# Tuning a nanobody against a cupredoxin-like protein

The target is an EfeO-type cupredoxin-like domain-containing protein from the Terrabacteria group: MKYTVLLALAGILTIPPAFAQPAAGPILVEMVEFAFHPAAIRLRVGQSVTLRFVNRGQIAHQFVADVLRTIPAVVNDSKMRIELPGLDSLRLQPGESATIQFVLRQRGRFRFACTIEGHREAGMEGVLEVY

The starting binder is a nanobody: QVQLQESGGGLVQPGGSLRLSCAASGFTFSKSAMNWVRQAPEKGLEWVSAILGKPKLTYYKDSVKGRFTVSRDNAKNTLYLQMNSLKPEDAAQYYCAKRRPENTLPAYYRGQGTQVTVSS

Co-folded model of the target and the binder:
Amino acid sequence: MKYTVLLALAGILTIPPAFAQPAAGPILVEMVEFAFHPAAIRLRVGQSVTLRFVNRGQIAHQFVADVLRTIPAVVNDSKMRIELPGLDSLRLQPGESATIQFVLRQRGRFRFACTIEGHREAGMEGVLEVY
Amino acid sequence: QVQLQESGGGLVQPGGSLRLSCAASGFTFSKSAMNWVRQAPEKGLEWVSAILGKPKLTYYKDSVKGRFTVSRDNAKNTLYLQMNSLKPEDAAQYYCAKRRPENTLPAYYRGQGTQVTVSS
């Protein structure tokens, strides 16, 4: 009877999921000509969310999501913190950044876009996927 | 598949002019925003100009505004960049570029590029 001792280290490194995760820290959203990166943002219902927008483009861009017009949000940049009963738009010049913090209490898919003339039509849009 | 082919680069003196062309295929050109980007040695890609499909609006990096004109011929699936009053700092490999629709790298579909050289 053979005794065979296999010293095989079967360490399988787990690969992180391919999706952007609902993370403890801010979700980075880059704005360029003519896109948001990422364009699909997965959120958990009832969970506080911080999105950090950075305009890495050469022209102004803005973020508009109709679902956020009627819920409280906190907007921060390097100089100020603003509490709003709803966010109409966030417009950033090249190189500017800001965070928005909010809670969505309804599941669903909520569209957002850059509403500067022609930018949505050029493909500058996305979706908040709340599950 | 998206295919882009740039042409029209060359050597010019400071103050000279060039017209770049880009032949496009594999997508609905007339509905797509199109970009010119450039890369100088040891530098990253620099966005230069864009023209939207609908509405047909144009945009320029500040340093080229008034000197460069982007245009398109939708019947020929061709993008153009008219470059006037060229300066040494405009020397670069120029690319016709379309933003990729997913959050994938590279961020642009682009061709092989065309070289613009500005020297006396």

The site spans target strand residues V32 and A35 to H37, loop residues including E33, F34, Q58, I59 and I116 to G118, and helical residues H119, E121 and A122. Numbering runs sequentially along each chain and follows no antibody scheme.

All structures and outcomes here come from comparing computed models; none is measured. Each trial mutates the current lead, the best design so far.

## Trial 1

Q: Binder L52, in CDR2, rests against target F34 and G118. If built, would the L52Y variant beat the starting design at binding?

A: Probably not; it is predicted to fall far short. No reliable binding position emerges, perhaps because a rigid ring is too bulky here.

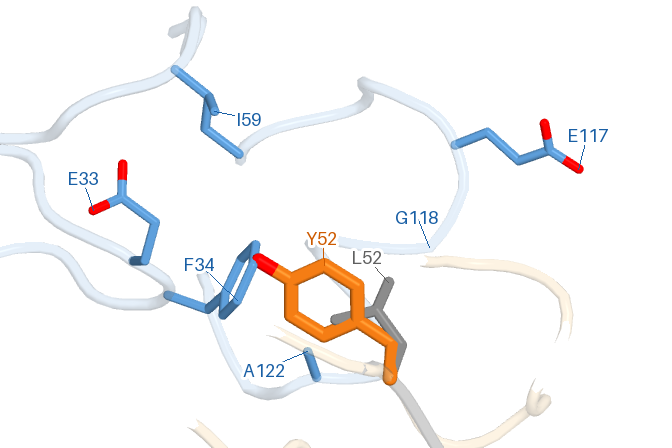
L52Y laid onto the earlier design's pose, with the old side chain gray, the new one orange and target residues, including F34 and G118, blue. Throughout, dashed lines are the polar contacts of just the one model drawn; the text goes by what most predictions agree on, which may be fewer bonds.

## Trial 2

Q: Binder P55, in CDR2, touches target E117 and G118. Is binding better after P55H, or not?

A: Not. It is predicted to be much worse, with no dependable placement. The loop may need proline's compact shape or constrained backbone.

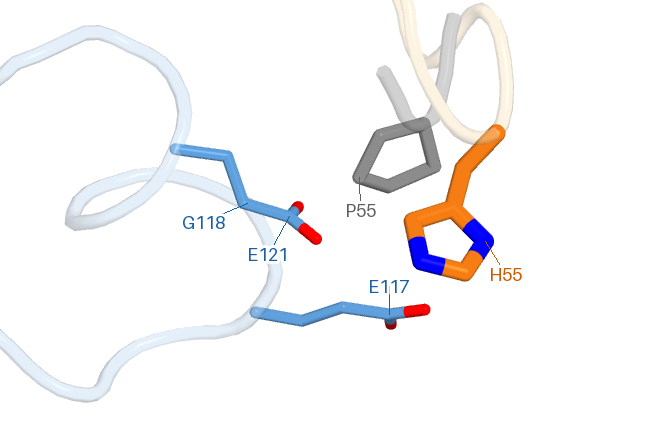
P55H beside target E117, G118 and E121.

## Trial 3

Q: In the binder's CDR3, R99 hydrogen-bonds to the target's E33 backbone and touches its A35. Binder N103 grazes target H37 to A39, and binder Y108 grazes target E33. What do R99K, N103E and Y108G together mean for target engagement?

A: Far weaker engagement is expected. The modelled complex is too uncertain to show which mutation is responsible.

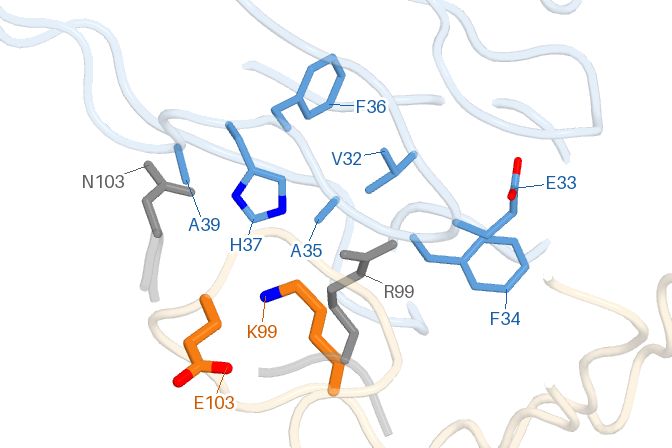
R99K and N103E near target E33, A35, H37 and A39.

## Trial 4

Q: Binder L52 meets target F34 and G118, while P101 in CDR3 has no steady partner. Does binding get worse or better with L52M and P101R?

A: Far better, by prediction, and this becomes the current lead. M52 keeps leucine's contacts and adds target A122, while R101 brushes target G123 and E125. The binder shifts, bringing framework W47 against target F34 and framework K61 against target Q58. Binder P55 leaves target E117, and binder Y59 leaves target F34 and trades its hydrogen bond with target H119 for packing. Flexible methionine may allow a better fit, but neither mutation is tested alone.

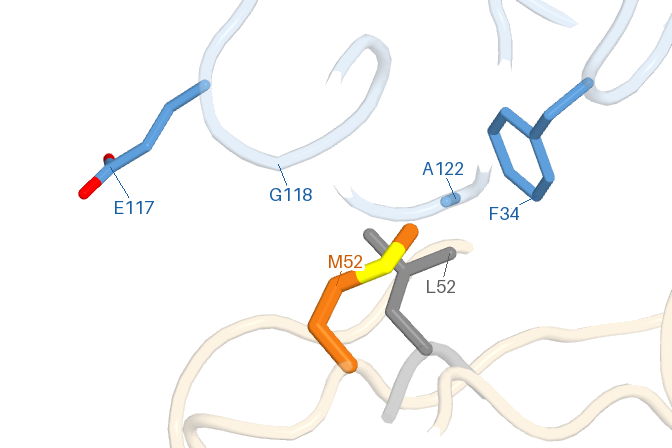
L52M among target F34, G118 and A122.

## Trial 5

Q: Binder Y59, in CDR2, lies against target I59 and H119 and hydrogen-bonds to the target's E117 backbone. T104 in CDR3 makes no lasting contact. Would a variant with Y59W and T104M outbind the current lead?

A: Probably not; it is predicted to trail badly. W59 touches target F34, I59, G118 and H119 but lacks the hydrogen bond, and M104 finds no partner. The pose shifts, moving binder M52 from target F34 to E121. Extra ring surface may be a poor exchange for tyrosine's hydroxyl.

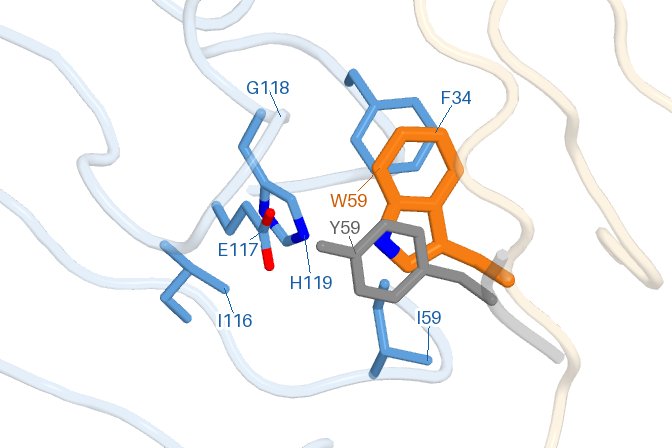
Y59W with target F34, I59, E117 and H119.

## Trial 6

Q: Binder Y59 spans target I59, E117 and H119, while binder T104 lacks a steady contact. Is binding better after Y59N and T104N?

A: No, it is computed to be far worse, and the binder has no convincing position. Asparagine is probably too short to replace tyrosine's packing and hydrogen bond, though T104N may contribute.

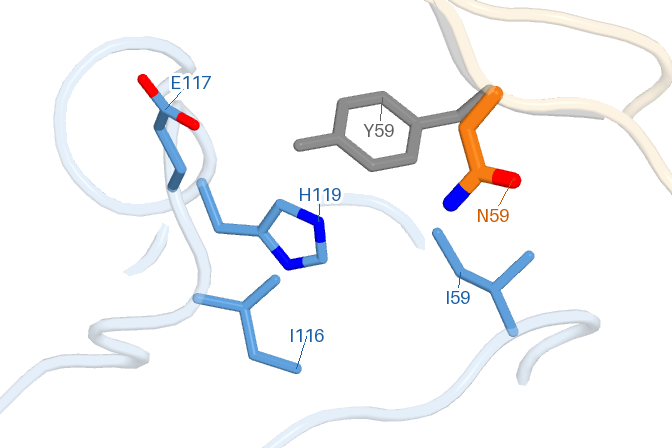
Y59N laid onto the earlier design's pose, near target I59, E117 and H119.

## Trial 7

Q: Binder M52 touches target F34, G118 and A122. Binder R99 now hydrogen-bonds to the target backbone at F34 and G123 and leans on A35, while binder T104 remains unengaged. What follows for engagement from M52Y, R99W and T104N?

A: Much weaker predicted engagement, with no trustworthy arrangement. Tyrosine at 52 fares badly alone in trial 1, so it could be enough to explain this.

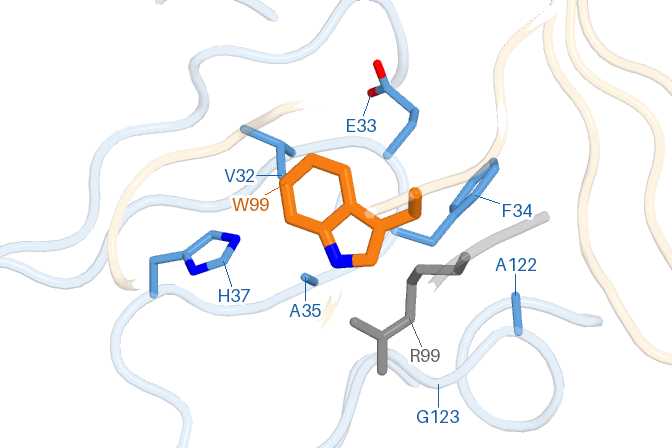
R99W near target F34, A35 and G123.

## Trial 8

Q: Binder A33, in CDR1, sits against target A122. Does A33I make binding worse or better?

A: Worse, the prediction says. I33 adds target F34, while binder M52 exchanges that contact for target E121. Binder Y59 and P106 gain target F34 and V32, respectively. The branched side chain may crowd methionine aside, so additional contacts need not mean a better fit.

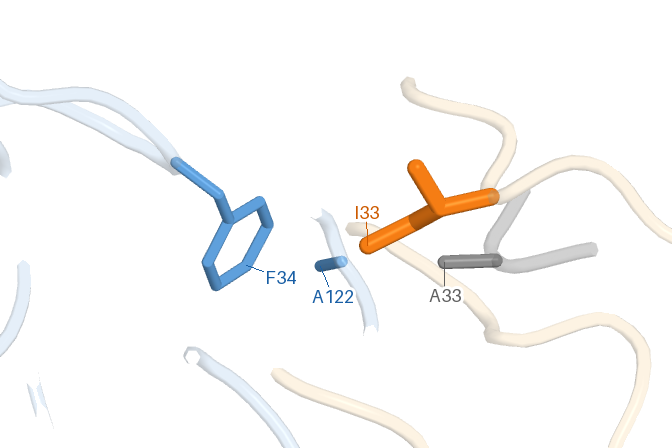
A33I beside target F34 and A122.

## Trial 9

Q: Binder R99 touches target A35 and bonds to the target backbone at F34 and G123. If built, would R99Y beat the current lead?

A: Probably not; predicted binding falls far short. The model cannot place the binder with confidence. A stiff ring may be unable to approach the backbone as arginine does.

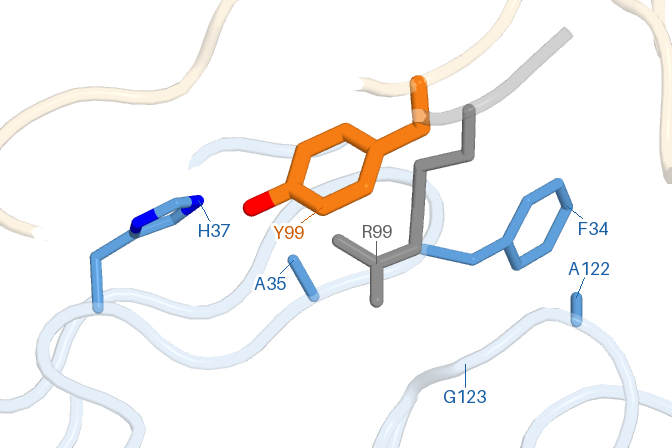
R99Y with target F34, A35 and G123.

## Trial 10

Q: In CDR2, A50 touches target F34, and Y59 meets target I59, E117 and H119. P106 in CDR3 has no consistent contact. Is binding better after A50N, Y59L and P106S, or not?

A: Not. It is expected to be far worse, and the docking is uncertain. Plausible causes are a polar group beside target F34 and the loss of tyrosine's hydroxyl.

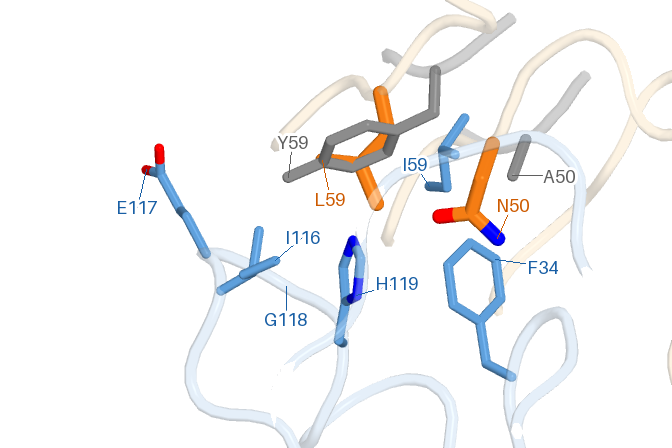
Y59L and A50N near target F34, I59 and H119.

## Trial 11

Q: L57 in CDR2 rests on target E117. In CDR3, L105 rests on target H37 and T104 has no steady partner. How do L57R, T104S and L105Q affect engagement?

A: Weaker engagement is predicted. R57 forms a salt bridge with target E117, and the S104 backbone hydrogen-bonds to target H37, which Q105 only skims. Binder N103 bonds to the target's A40 backbone, and binder P106 reaches target V32. These mostly added contacts do not readily explain the decline.

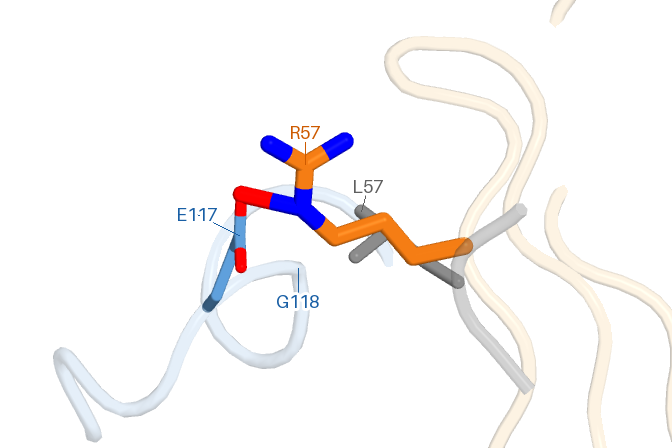
L57R beside target E117 and G118.

## Trial 12

Q: Binder L57 and Y59 both contact target E117, and the tyrosine also meets target I59 and H119. Is binding worse or better with L57S and Y59L?

A: Much worse in the model, which gives no credible complex. Shortening both side chains may strip away support around target E117.

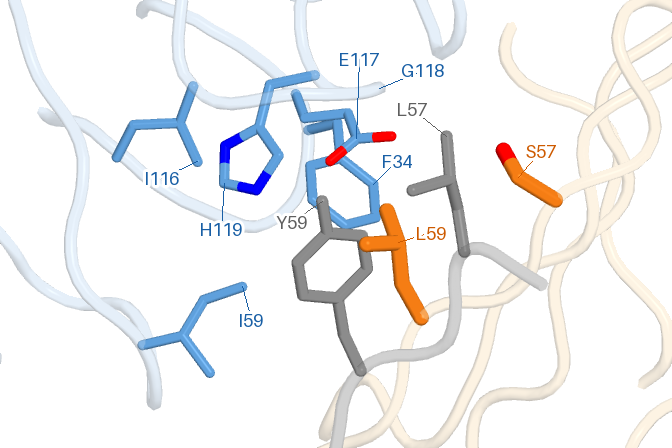
Y59L and L57S near target I59, E117 and H119.

## Trial 13

Q: Binder R99 reaches the target backbone at F34 and G123 and lies against A35. Would an R99N variant outbind the current lead?

A: Most likely, yes; predicted binding improves, making this the current lead. N99 hydrogen-bonds to the target's E33 backbone and nestles against its F34, while binder M52 loses target A122. A short, neutral amide may bond to the backbone at less cost in lost flexibility and hydration.

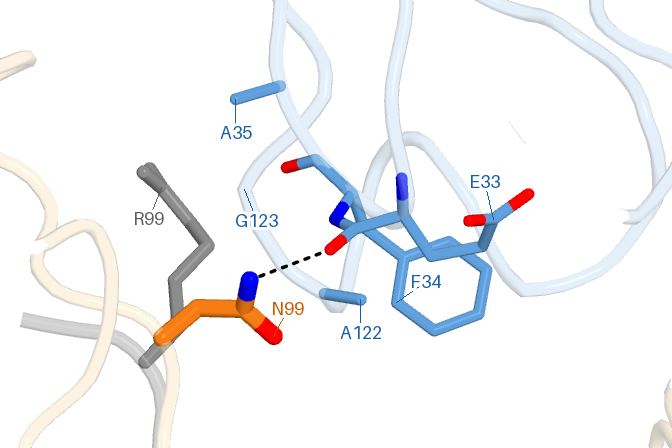
R99N among target E33, F34, A35 and G123.

## Trial 14

Q: Binder M52 touches target F34 and G118, and binder Y108 now hydrogen-bonds to the target's E33 backbone. Is binding better after M52T and Y108H?

A: No, it is predicted to be far worse, and its geometry is unresolved. Both replacements are shorter, and either might fail to reach its partner.

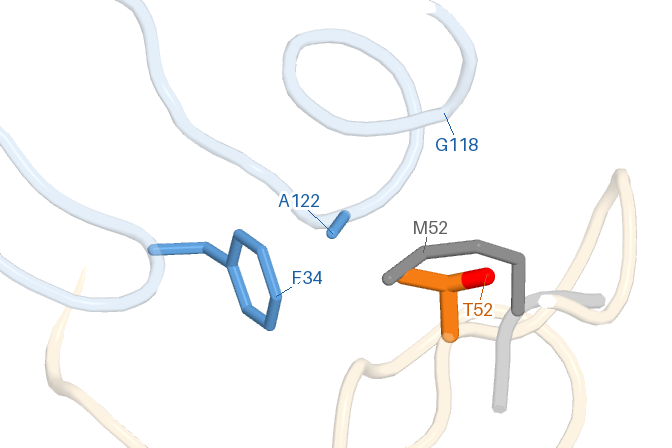
M52T near target F34, G118 and A122.

## Trial 15

Q: G53 in CDR2 has no steady contact, while binder Y108 bonds to the target's E33 backbone. What is the consequence of G53P and Y108M for engagement?

A: Far weaker engagement is expected. P53 gains no partner, and M108 merely grazes target E33. The lost hydrogen bond may be responsible, or proline may strain CDR2.

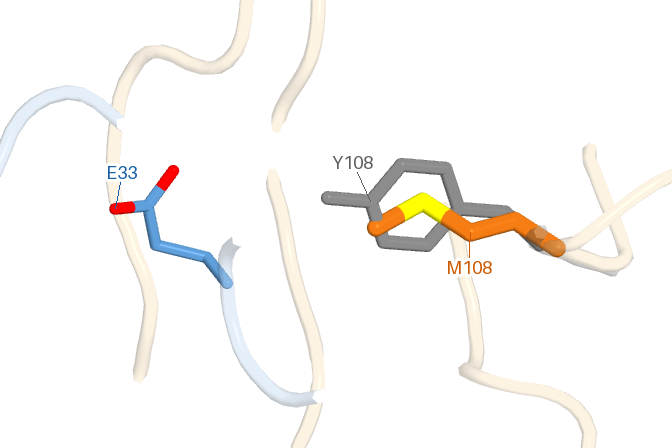
Y108M beside target E33.

## Trial 16

Q: Binder N99 bonds to the target's E33 backbone and touches its F34, while A107 in CDR3 is unengaged. Does binding get worse or better with N99Q and A107E?

A: Worse, by prediction. Q99 only brushes target E33 to A35 and A122, and E107 finds no steady contact, although binder M52 regains target A122. Glutamine's extra carbon may misplace the amide, but the added charge at 107 could also matter.

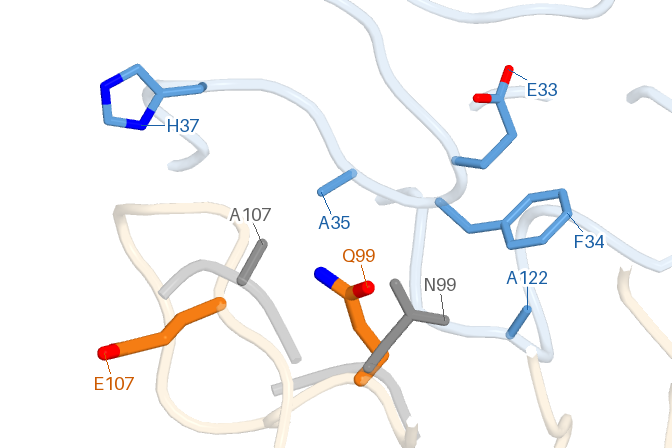
N99Q and A107E near target E33, F34, A35 and H37.

## Trial 17

Q: In CDR2, M52 meets target F34 and G118, L57 meets target E117, and Y59 meets target I59, E117 and H119. Would a variant with M52L, L57F and Y59D beat the current lead?

A: Probably not; computed binding falls far short, with no clear placement. Aspartate removes the ring at 59 and may repel target E117, though the three effects cannot be separated.

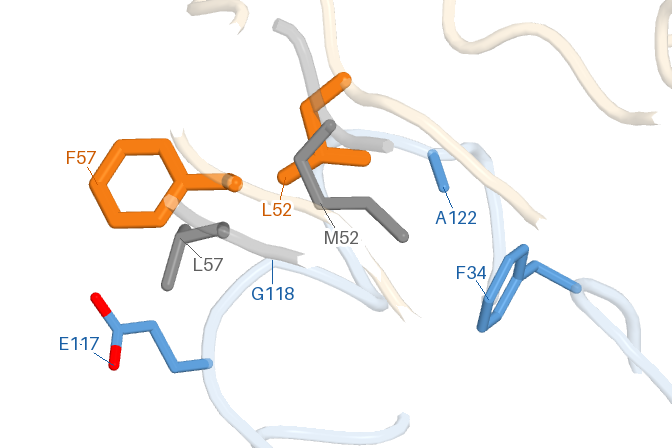
M52L and L57F with target F34, E117 and G118.

## Trial 18

Q: Binder G53, T104 and L105 have no steady target contacts in the current lead. Is binding better after G53I, T104G and L105R, or not?

A: Better, the model predicts, and this becomes the current lead. I53 lies against target E121. R105 and the G104 backbone both hydrogen-bond to target H37, and the arginine also packs against it. Binder Y59 adds target I116, and binder R101 bonds to the target's F36 backbone. The broader interface probably helps, but no single mutation can take the credit.

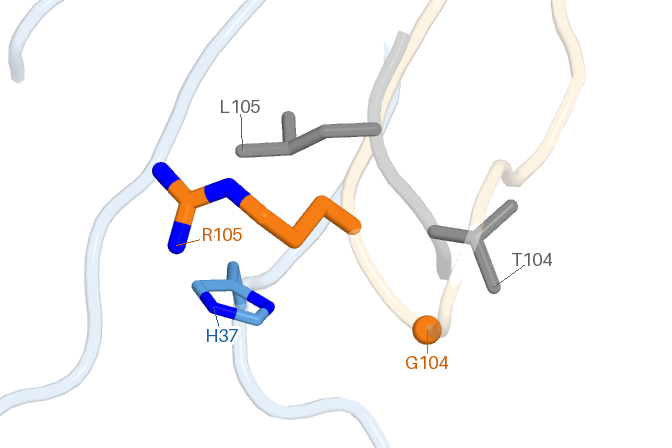
L105R and T104G beside target H37.

## What the target wants from a binder

The best design overall comes from trial 18 and is predicted to bind far better than the start. It carries L52M, G53I, R99N, P101R, T104G and L105R: QVQLQESGGGLVQPGGSLRLSCAASGFTFSKSAMNWVRQAPEKGLEWVSAIMIKPKLTYYKDSVKGRFTVSRDNAKNTLYLQMNSLKPEDAAQYYCAKNRRENGRPAYYRGQGTQVTVSS

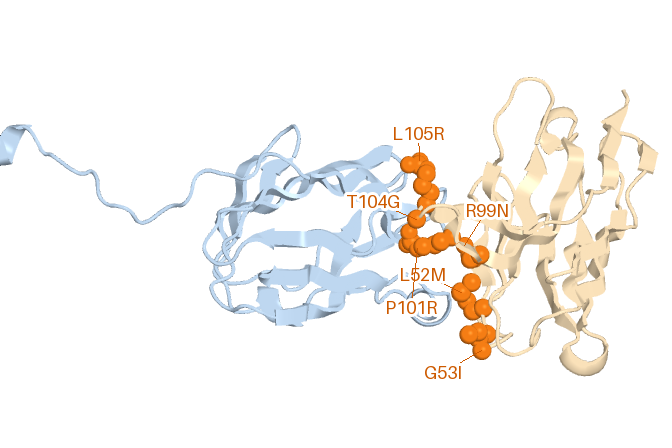
The whole final complex, with the target pale blue, the binder pale orange and side chains that differ from the start as orange spheres.

The predictions favor nonpolar packing around target F34, supplied by binder W47, a small A50 and a flexible M52, with alanine kept at binder position 33 against target A122. They favor aliphatic I53 and L57 in CDR2 against target E121 and E117, respectively. Binder Y59 offers both a ring for target I59, I116 and H119 and a hydrogen bond to the target's E117 backbone.

In CDR3, they favor well-placed hydrogen bonds: a short N99 amide and Y108 to the target's E33 backbone, R101 to its F36 backbone, and G104 and R105 to its H37. Binder P106 adds packing against target V32, A35 and H37. Of the retained mutations, only R99N is tested alone.

The predictions argue against tyrosine at binder positions 52 or 99, histidine in place of P55 and isoleucine at 33. Every variant replacing binder Y59 or Y108 also fares much worse, though always alongside other mutations, so keeping both tyrosines is the safer choice.